Swapping residues in a nanobody against galactosyldiacylglycerol synthase

The target is bacterial galactosyldiacylglycerol synthase, possibly one domain of it, and the binder is a nanobody.

Target sequence: MIKLKDKDTGLALDSITEEHLKFLVDQLEEESDEDQDYYLNQTTVDLFAAVDGADPALIDVLRKALNGREEMEIVWSRT
Starting nanobody, the first baseline: QVQLQESGGGLVQAGGSLRLSCVASGRTEGINLYVWFRQAPGKERKFVAAILRGATIYAESVKGRFTISRDNAKNTVHLQMNSLKPEDTAVYYCHSQSHRSRDQYWGKGTQVTVSS

Predicted structure:
Amino acid sequence: MIKLKDKDTGLALDSITEEHLKFLVDQLEEESDEDQDYYLNQTTVDLFAAVDGADPALIDVLRKALNGREEMEIVWSRT
Amino acid sequence: QVQLQESGGGLVQAGGSLRLSCVASGRTEGINLYVWFRQAPGKERKFVAAILRGATIYAESVKGRFTISRDNAKNTVHLQMNSLKPEDTAVYYCHSQSHRSRDQYWGKGTQVTVSS
Repeated sequence: MIKLKDKDTGLALDSITEEHLKFLVDQLEEESDEDQDYYLNQTTVDLFAAVDGADPALIDVLRKALNGREEMEIVWSRT
Repeated sequence: QVQLQESGGGLVQAGGSLRLSCVASGRTEGINLYVWFRQAPGKERKFVAAILRGATIYAESVKGRFTISRDNAKNTVHLQMNSLKPEDTAVYYCHSQSHRSRDQYWGKGTQVTVSS
């Protein structure tokens, strides 16, 4: 179980799976990166939705987290 | 800061090909997303293609004709445009983002003109 938080507000967001996290890491990080803070915006989420094999459940979590905002930062952690 | 510089535009007859390049310079570590947009006169800027570290994405109107690629050693992104049509005429812009900050970067654009 991967917990997400909105970095700006500190509020908890929906949780995601390890497979969801792997998808994000595969698209965003260099091989040597171990970042837990991610900047996202509407463009980024739209592009993720267009990637073959993207899980709609993950995309729904990210769109709900943006909640009509243009951009945000998220922080992830394992339970 | 990051500067983006596009090149490779020009005039070409329909059915022809062009290869655009976008060279990123400055602090380019962490850039994970490059996008090509285009803007025809009097129209809104429209998405053409994007490249993430693990995927490429294309607008439906260019699938099968355009190919985006990146050369990480040279901090360069290319857009190979084949089978060009007059409706591909536009200024093409390179855009980049990082997952580490809200900074967004745009190039100045390069003109592509496809004559019939």

Every structure and binding effect described here was computed, by modelling each complex and scoring its interface, and none was measured. Residue numbers simply count along each chain.

Q: In trial 1, the swap is Ser101Thr, in the binder's CDR3 loop. It keeps the hydroxyl group and adds a methyl. What happens to binding?

A: Ser101Thr is predicted to leave binding about unchanged, so the baseline stays as it was. Ser101 makes only a glancing contact with the target's Tyr39, and Thr101 does little more, grazing Tyr39 and Glu73. Nearby, the binder's His99 loses a hydrogen bond to the target's Asp35. The small effect probably reflects how little this side chain contributes in either form.

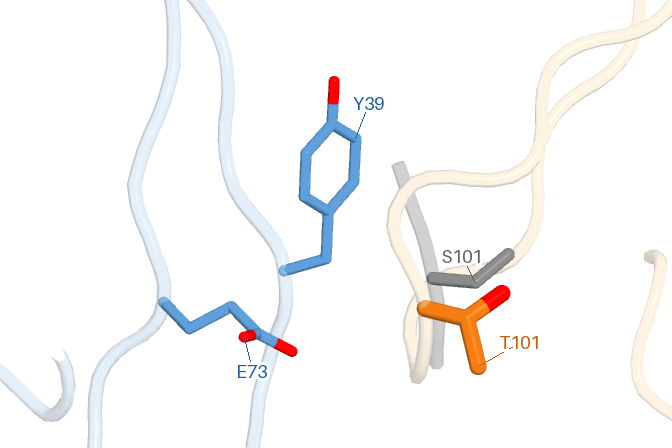
Trial 1, Ser101Thr, with the old side chain in gray, the new one in orange, and the target's Tyr39 and Glu73 in blue. Only one of the repeated predictions is pictured each time, with dashes for its possible hydrogen bonds; only those that persist from model to model count as bonds in the text.

Q: Trial 2 returns to the same baseline and tries Arg102Trp, also in CDR3. A long, positively charged side chain gives way to a large, neutral aromatic one. Does the exchange pay?

A: No: Arg102Trp is predicted to weaken binding, and the baseline is kept. Arg102 lies against the target's Tyr39 and forms a salt bridge with its Glu71. For the Trp102 variant, the model gives no pose reliable enough to read contacts from. A likely reason for the loss is that tryptophan carries no charge to pair with the acidic Glu71.

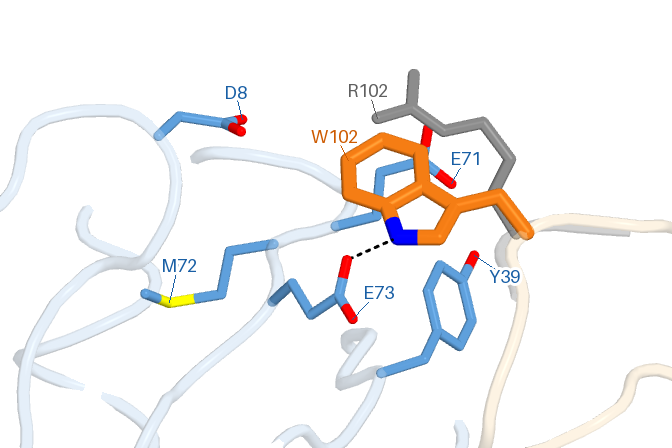
Trial 2, Arg102Trp, shown with the target's Asp8, Tyr39, Glu71, Met72 and Glu73.

Q: Trial 3 moves to the CDR2 loop with Arg53Gly, which removes the whole side chain. How does the design fare?

A: Binding is predicted to stay about the same, and the baseline does not change. Arg53 packs against the target's Gln27, Glu29 and Glu30 and shares a backbone-to-backbone hydrogen bond with Gln27. Gly53 only brushes Glu29. The binder also shifts: Leu52 now packs on the target's Leu47, Ile57 on Asp46, and His99 hydrogen-bonds to Glu30, while Asn32 loses Leu28, and Leu33 and Phe47 lose Leu47. The new contacts may roughly offset the lost ones.

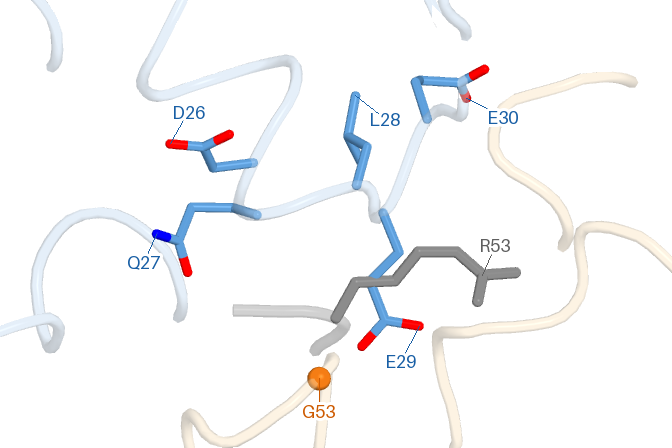
Trial 3, Arg53Gly, shown with the target's Asp26, Gln27, Leu28, Glu29 and Glu30.

Q: Trial 4 stays at that position, again starting from Arg53, with Arg53Asn. The new side chain is short and polar, without a charge. What does it do?

A: Arg53Asn is predicted to strengthen binding, and it becomes the new baseline. Asn53 hydrogen-bonds to the target's Gln27 and packs on Gln27 and Glu29, giving up Arg53's contact with Glu30. The pose shifts here too. Leu52 and Ala55 now pack on the target's Leu47, and the binder's Arg70 gains a salt bridge with Glu29, while Leu33, Phe47 and Ala50 lose their packing on Leu47. A compact polar side chain seems to suit this polar patch.

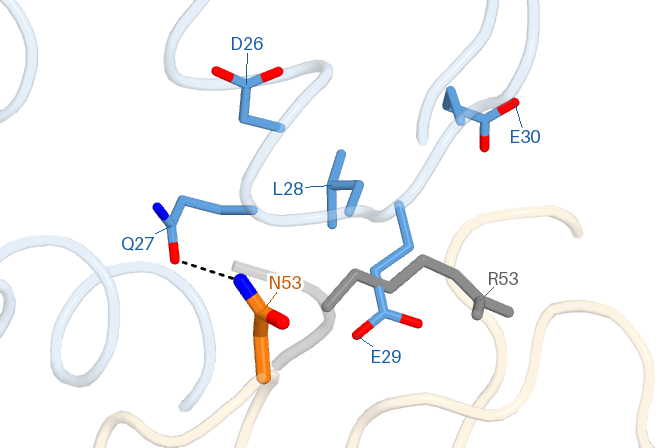
Trial 4, Arg53Asn, shown with the target's Asp26, Gln27, Leu28, Glu29 and Glu30.

Q: Trial 5 makes four swaps at once: Leu33Met in CDR1, with Ala50Gly, Ile51Phe and Asn53Thr in CDR2. Where does the combination land?

A: Together they are predicted to weaken binding, so the baseline holds. Thr53 is well connected: it hydrogen-bonds to the backbone of the target's Leu28, pairs backbone to backbone with Gln27, and packs on Glu29 and Glu30. Met33 packs on Thr44, but Gly50 and Phe51 have no steady contact with the target. Elsewhere, Arg70 loses its salt bridge with Glu29, and Gln97 its hydrogen bond to Glu71. Those losses may outweigh the gains, though the trial cannot say which swap is responsible.

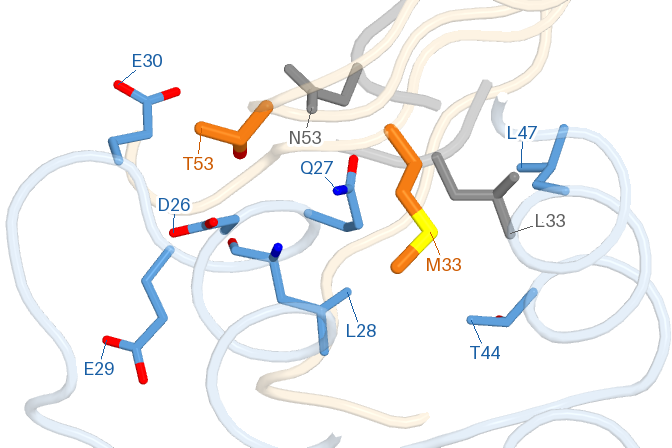
Trial 5, showing Asn53Thr and Leu33Met with the target's Asp26, Gln27, Leu28, Glu29, Glu30, Thr44 and Leu47.

Q: Trial 6 is a single swap in CDR2, Ala55Met, from a very small side chain to a long, flexible, greasy one. Is bigger better here?

A: Ala55Met is predicted to weaken binding, and the baseline remains. Ala55 packs only on the target's Leu47, whereas Met55 reaches Gln27, Leu47, Phe48 and Val51. Its neighbors pay for this: Asn32 loses its hydrogen bond to the backbone of Leu28, Leu52 loses Phe48, and Asn53 trades its bond to Gln27's side chain for one to Gln27's backbone. The added bulk probably disturbs contacts that were already working.

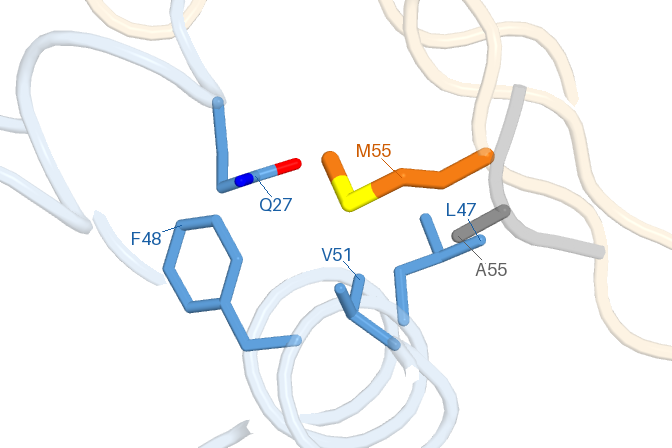
Trial 6, Ala55Met, shown with the target's Gln27, Leu47, Phe48 and Val51.

Q: Trial 7 combines Leu52Met and Ala55Gly in CDR2 with Ser98Ala and Arg100His in CDR3. What is the net effect?

A: The set is predicted to weaken binding, leaving the baseline in place. Met52 keeps Leu52's packing on the target's Leu47 and Phe48 and adds Thr44. Gly55 barely meets Leu47, and Ala98, like Ser98, only grazes Tyr39. At position 100, a salt bridge with Glu30 is replaced by packing on Asp35. Gln97 also loses hydrogen bonds to Asn41 and Glu71, although Arg102 gains a salt bridge with Glu73. Losing Arg100's firm positive charge may matter, but the swaps were not separated.

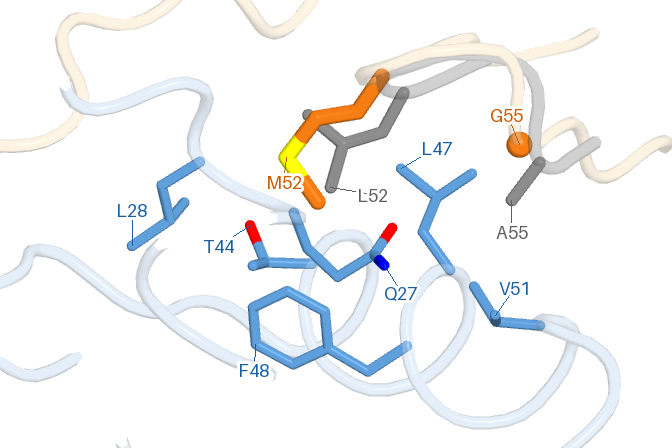
Trial 7, showing Leu52Met and Ala55Gly with the target's Gln27, Leu28, Thr44, Leu47, Phe48 and Val51.

Q: Trial 8 brings Ile57Leu in CDR2 together with Gln97Asn, His99Val and Gln104Asn in CDR3. How does this group compare with the baseline?

A: It is predicted to strengthen binding, and all four swaps are carried into the new baseline. Leu57 packs on the target's Asp46 and Leu47, as Ile57 did. Asn97 gives up hydrogen bonds to Asn41 and Glu71 and packs on Tyr39. Val99 keeps its packing on Leu28 and its backbone pairing with Tyr39, but drops His99's contacts with Glu30 and Tyr38. Residue 104 has no steady contact before or after. Meanwhile Arg102 adds packing and a salt bridge with Glu73, and Asn53's backbone hydrogen-bonds to Glu29. The stronger Arg102 contacts may help, but no single swap can claim the credit.

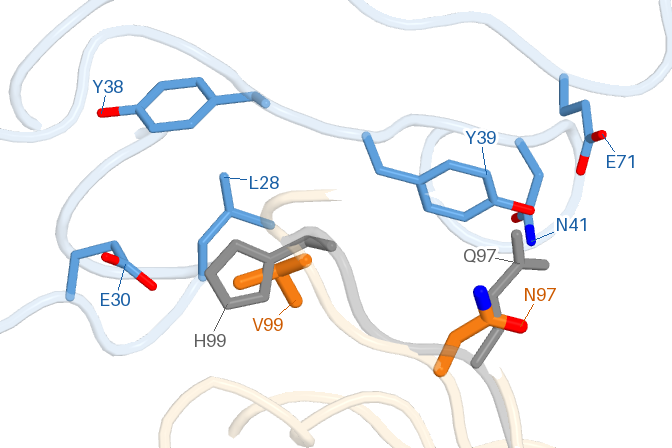
Trial 8, showing His99Val and Gln97Asn with the target's Leu28, Glu30, Tyr38, Tyr39, Asn41 and Glu71.

Q: Trial 9 tests Ser101Thr again, now on the updated baseline. Does the new setting change the answer?

A: Binding is again predicted to be about the same, and the baseline stands. Serine and threonine both touch the target's Tyr39 and Glu73 only lightly, and no other contact changes. An extra methyl at the rim of the contact appears to add little.

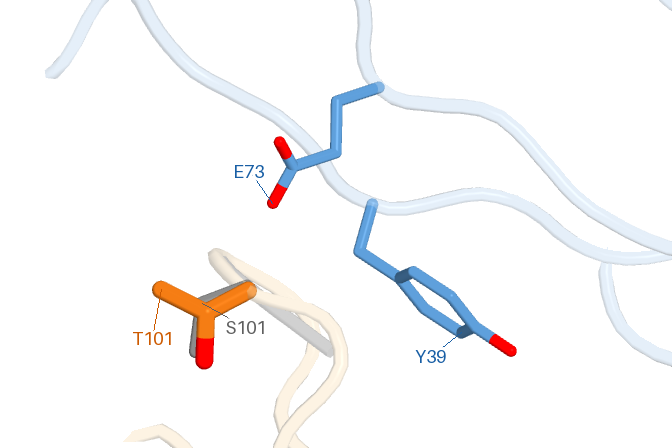
Trial 9, Ser101Thr on the updated baseline, shown with the target's Tyr39 and Glu73.

Q: Trial 10 alters three loops: Asn32Glu in CDR1, Ala50Ile and Leu52Val in CDR2, and Val99Ile in CDR3. What comes of it?

A: This combination is predicted to weaken binding greatly, and the baseline is retained. Asn32 hydrogen-bonds to the backbone of the target's Leu28 and packs on Glu29, Leu52 packs on Leu47 and Phe48, and Val99 packs on Leu28. No trustworthy pose emerges for the variant, so its new contacts are unknown. One plausible contributor is Glu32, whose negative charge would sit near the target's negative Glu29.

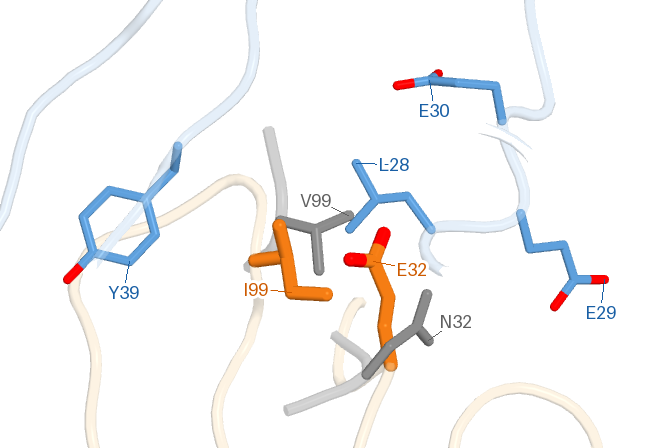
Trial 10, showing Val99Ile and Asn32Glu with the target's Leu28, Glu29, Glu30 and Tyr39.

Q: Trial 11 is the single swap Arg102Gln in CDR3. Glutamine is polar and fairly long, but uncharged. Can it stand in for arginine?

A: Arg102Gln is predicted to weaken binding by a large margin, so Arg102 stays in the baseline. There it forms salt bridges with the target's Asp8, Glu71 and Glu73 and packs on Tyr39 and both glutamates. Gln102 keeps only the packing on Tyr39. Asn53 also loses its contacts with Gln27 and its backbone hydrogen bond to Glu29. The missing positive charge is the likeliest reason, which also fits the tryptophan result at this position.

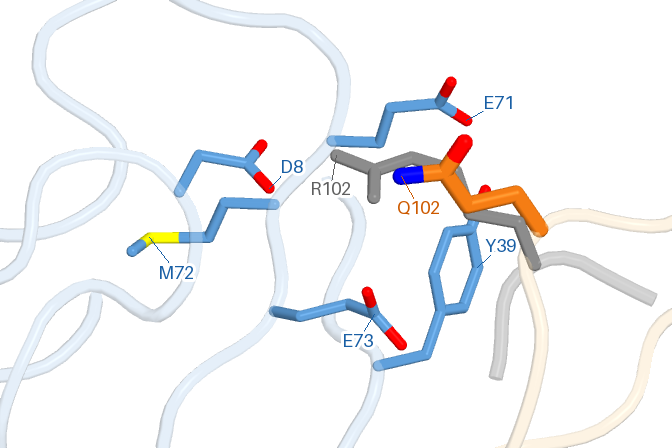
Trial 11, Arg102Gln, shown with the target's Asp8, Tyr39, Glu71, Met72 and Glu73.

Q: Trial 12 pairs Ile51Arg and Asn53Pro in CDR2 with Val99Ile and Ser101Gly in CDR3. What is the result?

A: A large loss of binding is predicted, and the baseline is unchanged. Asn53 hydrogen-bonds to the backbone of the target's Asp26 and to Gln27, and its own backbone bonds to Glu29; Pro53 merely grazes these three residues. Ile99 packs on Leu28 and Glu29 but lacks Val99's backbone pairing with Tyr39. Arg51 finds no steady partner, Gly101 still touches lightly, and Arg70 loses Glu29. Proline's lack of a polar side chain may contribute, though four swaps came together.

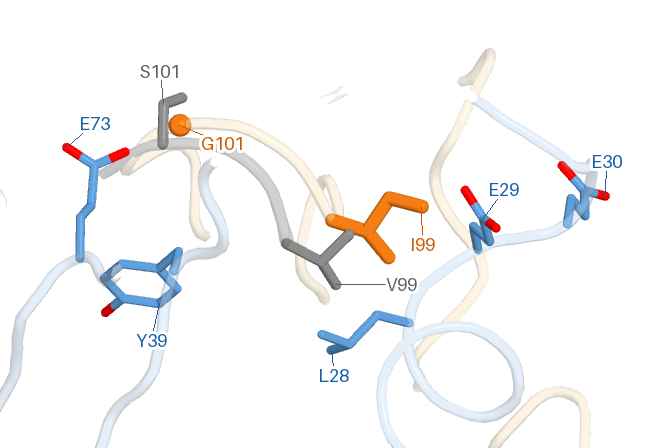
Trial 12, showing Val99Ile and Ser101Gly with the target's Leu28, Glu29, Glu30, Tyr39 and Glu73.

Q: Trial 13 swaps Leu52Asn and Leu57Val in CDR2, and Asn97Leu and Val99Leu in CDR3. Which way does binding go?

A: Down, and far down, by prediction; the baseline survives. Leu52 packs on the target's Leu47 and Phe48, Leu57 on Asp46 and Leu47, Asn97 on Tyr39, and Val99 on Leu28. The variant's pose is too uncertain to show what replaces them. Placing polar Asn52 against greasy Leu47 and Phe48 is a plausible part of the problem, but the four effects cannot be told apart.

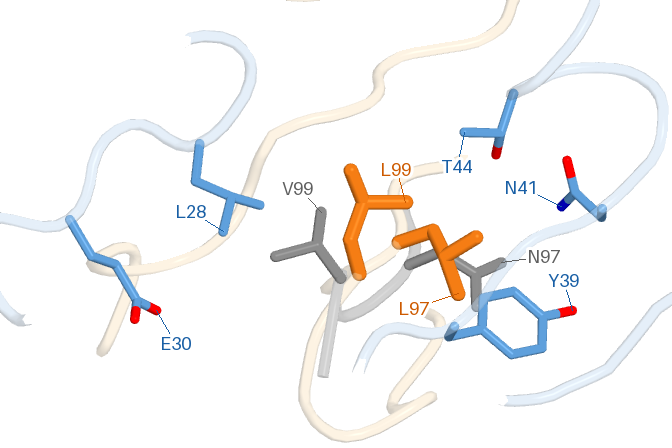
Trial 13, showing Val99Leu and Asn97Leu with the target's Leu28, Glu30, Tyr39, Asn41 and Thr44.

Q: Trial 14 combines Asn32Ile in CDR1, Ile51Val in CDR2, and Arg100Asn and Arg102Gln in CDR3. How does it rank?

A: Far below the baseline, which is kept: binding is predicted to weaken sharply. Arg100 forms salt bridges with the target's Glu30 and Asp35, and Arg102 with Asp8, Glu71 and Glu73. Neither replacement carries a charge, which probably hurts beside so many acidic residues. Arg102Gln was already very costly alone, so the other three swaps cannot be judged here, and the modelled pose is too unsure to help.

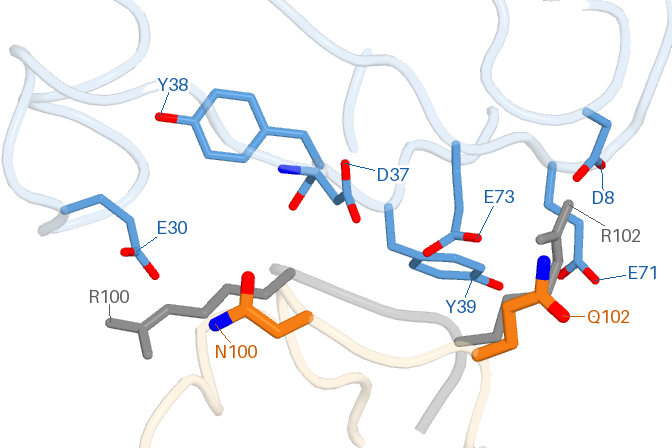
Trial 14, showing Arg102Gln and Arg100Asn with the target's Asp8, Glu30, Asp37, Tyr38, Tyr39, Glu71 and Glu73.

Q: Trial 15 introduces Leu52Ile and Asn53Ile in CDR2, with Arg100Tyr and Ser101Thr in CDR3. What does the prediction say?

A: Binding is predicted to weaken greatly, and the baseline stays. Ile52 preserves the packing on the target's Leu47 and Phe48, and Thr101 touches as lightly as Ser101. Ile53, however, only skims Asp26 and Gln27, with none of Asn53's hydrogen bonds. Tyr100 hydrogen-bonds to Glu29 and packs on Glu29 and Asp35, but the salt bridges with Glu30 and Asp35 are gone. The lost polar and charged contacts are a reasonable explanation, without showing whether position 53 or 100 matters more.

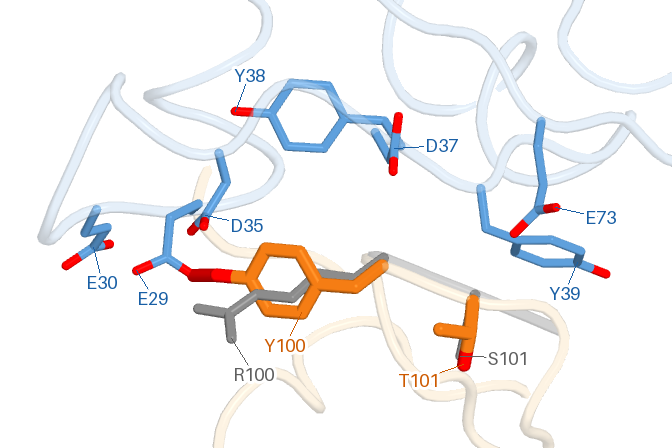
Trial 15, showing Arg100Tyr and Ser101Thr with the target's Glu29, Glu30, Asp35, Asp37, Tyr38, Tyr39 and Glu73.

Q: Trial 16 applies Ala50Ser and Thr56Tyr in CDR2, plus Arg100Glu and Ser101Asp in CDR3. What follows?

A: The group is predicted to weaken binding severely, so nothing is carried forward. Arg100 makes salt bridges with the target's Glu30 and Asp35, while Ala50, Thr56 and Ser101 make only light contacts. No dependable pose is available for the variant. Glu100 reverses the charge facing two acidic residues, so repulsion is a likely factor, and Asp101 adds another negative charge near Glu73.

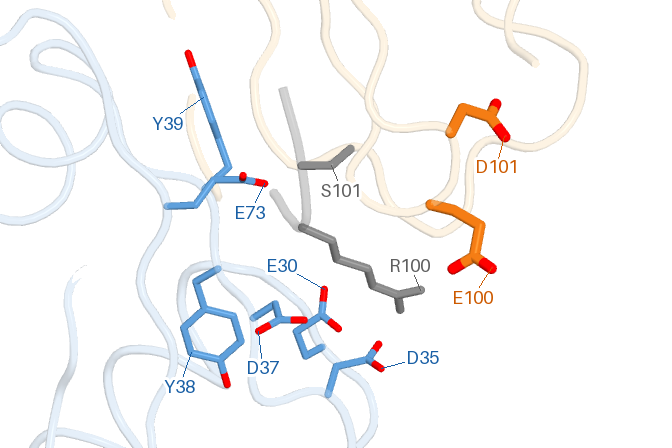
Trial 16, showing Arg100Glu and Ser101Asp laid onto the earlier design's pose, with the target's Glu30, Asp35, Asp37, Tyr38, Tyr39 and Glu73.

Q: Trial 17 is one swap in CDR2, Asn53Tyr, giving a large aromatic side chain that still has a hydroxyl. Does it improve on asparagine?

A: Asn53Tyr is predicted to weaken binding substantially, and Asn53 remains in the baseline. Tyr53 packs on the target's Leu28 and Glu29, but the hydrogen bonds to Asp26, Gln27 and Glu29 disappear. Ala55 also loses Leu47, and Arg70 its salt bridge with Glu29. The ring is probably too bulky to keep the close polar contacts that asparagine makes.

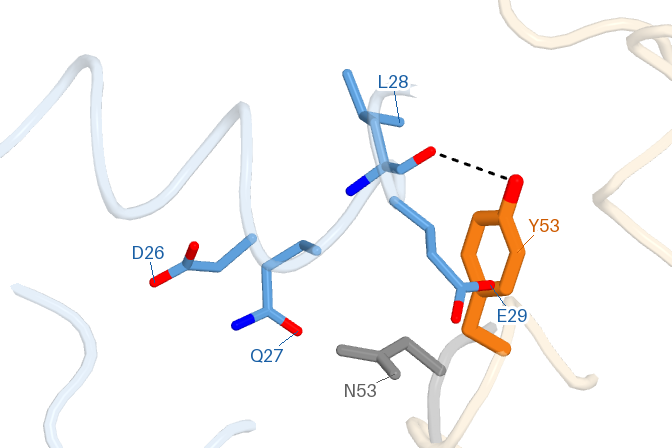
Trial 17, Asn53Tyr, shown with the target's Asp26, Gln27, Leu28 and Glu29.

Q: Trial 18 joins Leu52Val and Leu57Phe in CDR2 with Arg100Lys and Ser101His in CDR3. How does the design respond?

A: It is predicted to bind far more weakly, and the baseline is kept. Leu52 packs on the target's Leu47 and Phe48, Leu57 on Asp46 and Leu47, and Arg100 pairs with Glu30 and Asp35. Lys100 keeps the positive charge, so loss of charge cannot explain this result. With no reliable pose and four swaps together, the cause stays open.

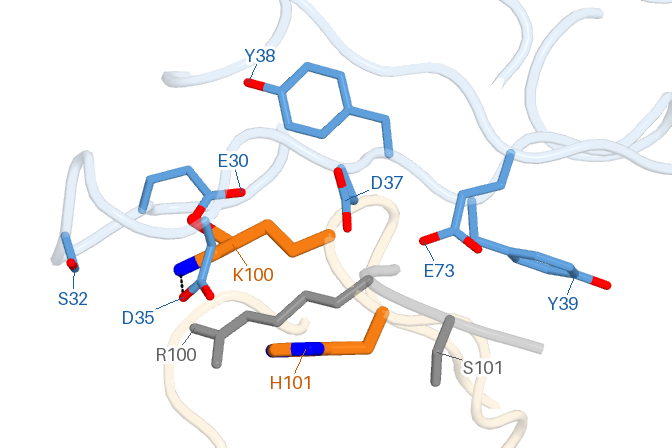
Trial 18, showing Arg100Lys and Ser101His with the target's Glu30, Ser32, Asp35, Asp37, Tyr38, Tyr39 and Glu73.

The best design overall is the one from trial 8. It differs from the start by Arg53Asn, Ile57Leu, Gln97Asn, His99Val and Gln104Asn, and is predicted to bind far more strongly, with moderate confidence in its modelled interface.

Final nanobody: QVQLQESGGGLVQAGGSLRLSCVASGRTEGINLYVWFRQAPGKERKFVAAILNGATLYAESVKGRFTISRDNAKNTVHLQMNSLKPEDTAVYYCHSNSVRSRDNYWGKGTQVTVSS

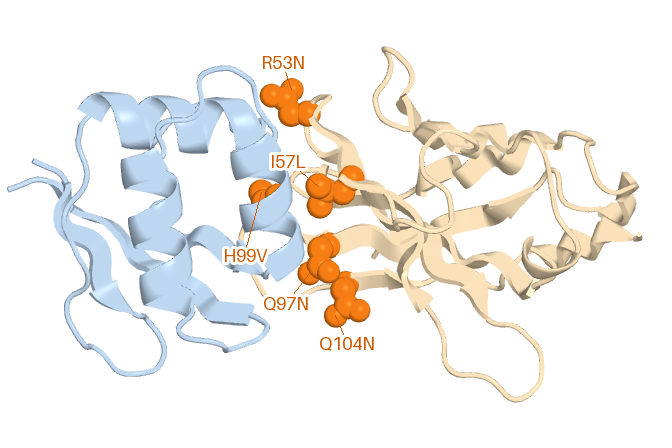
The whole final complex, with the target in pale blue, the binder in pale orange, and the side chains that differ from the start as orange spheres.

What does this target want from a binder? Above all, the predictions favor positive charge facing its acidic residues. Arg102 is the clearest case: both replacements tried alone, tryptophan and glutamine, are predicted to weaken binding. Arg100 probably plays a similar part against Glu30 and Asp35, but it was only ever changed alongside other residues. Arg70 and Lys74, which form salt bridges with Glu29 in the final model, were never varied.

Position 53 favors a small polar side chain. Asparagine is predicted to beat arginine and glycine, and tyrosine alone is much worse than asparagine. Threonine, proline and isoleucine appeared only in losing combinations. Around the target's Leu47 and Phe48, the final model uses Leu52, Ala55 and Leu57. Position 55 seems to want something small, since methionine alone is predicted to hurt, while the preferences at 52 and 57 are less certain. Val99 packs on Leu28 and Asn32 hydrogen-bonds to that residue's backbone, but neither position was tested alone.

The predictions advise against removing Arg102's charge or putting bulk at 53 or 55, and, more tentatively, against adding negative charge near the target's glutamates and aspartates. Ser101Thr is close to neutral, so position 101 offers little to gain from that small change.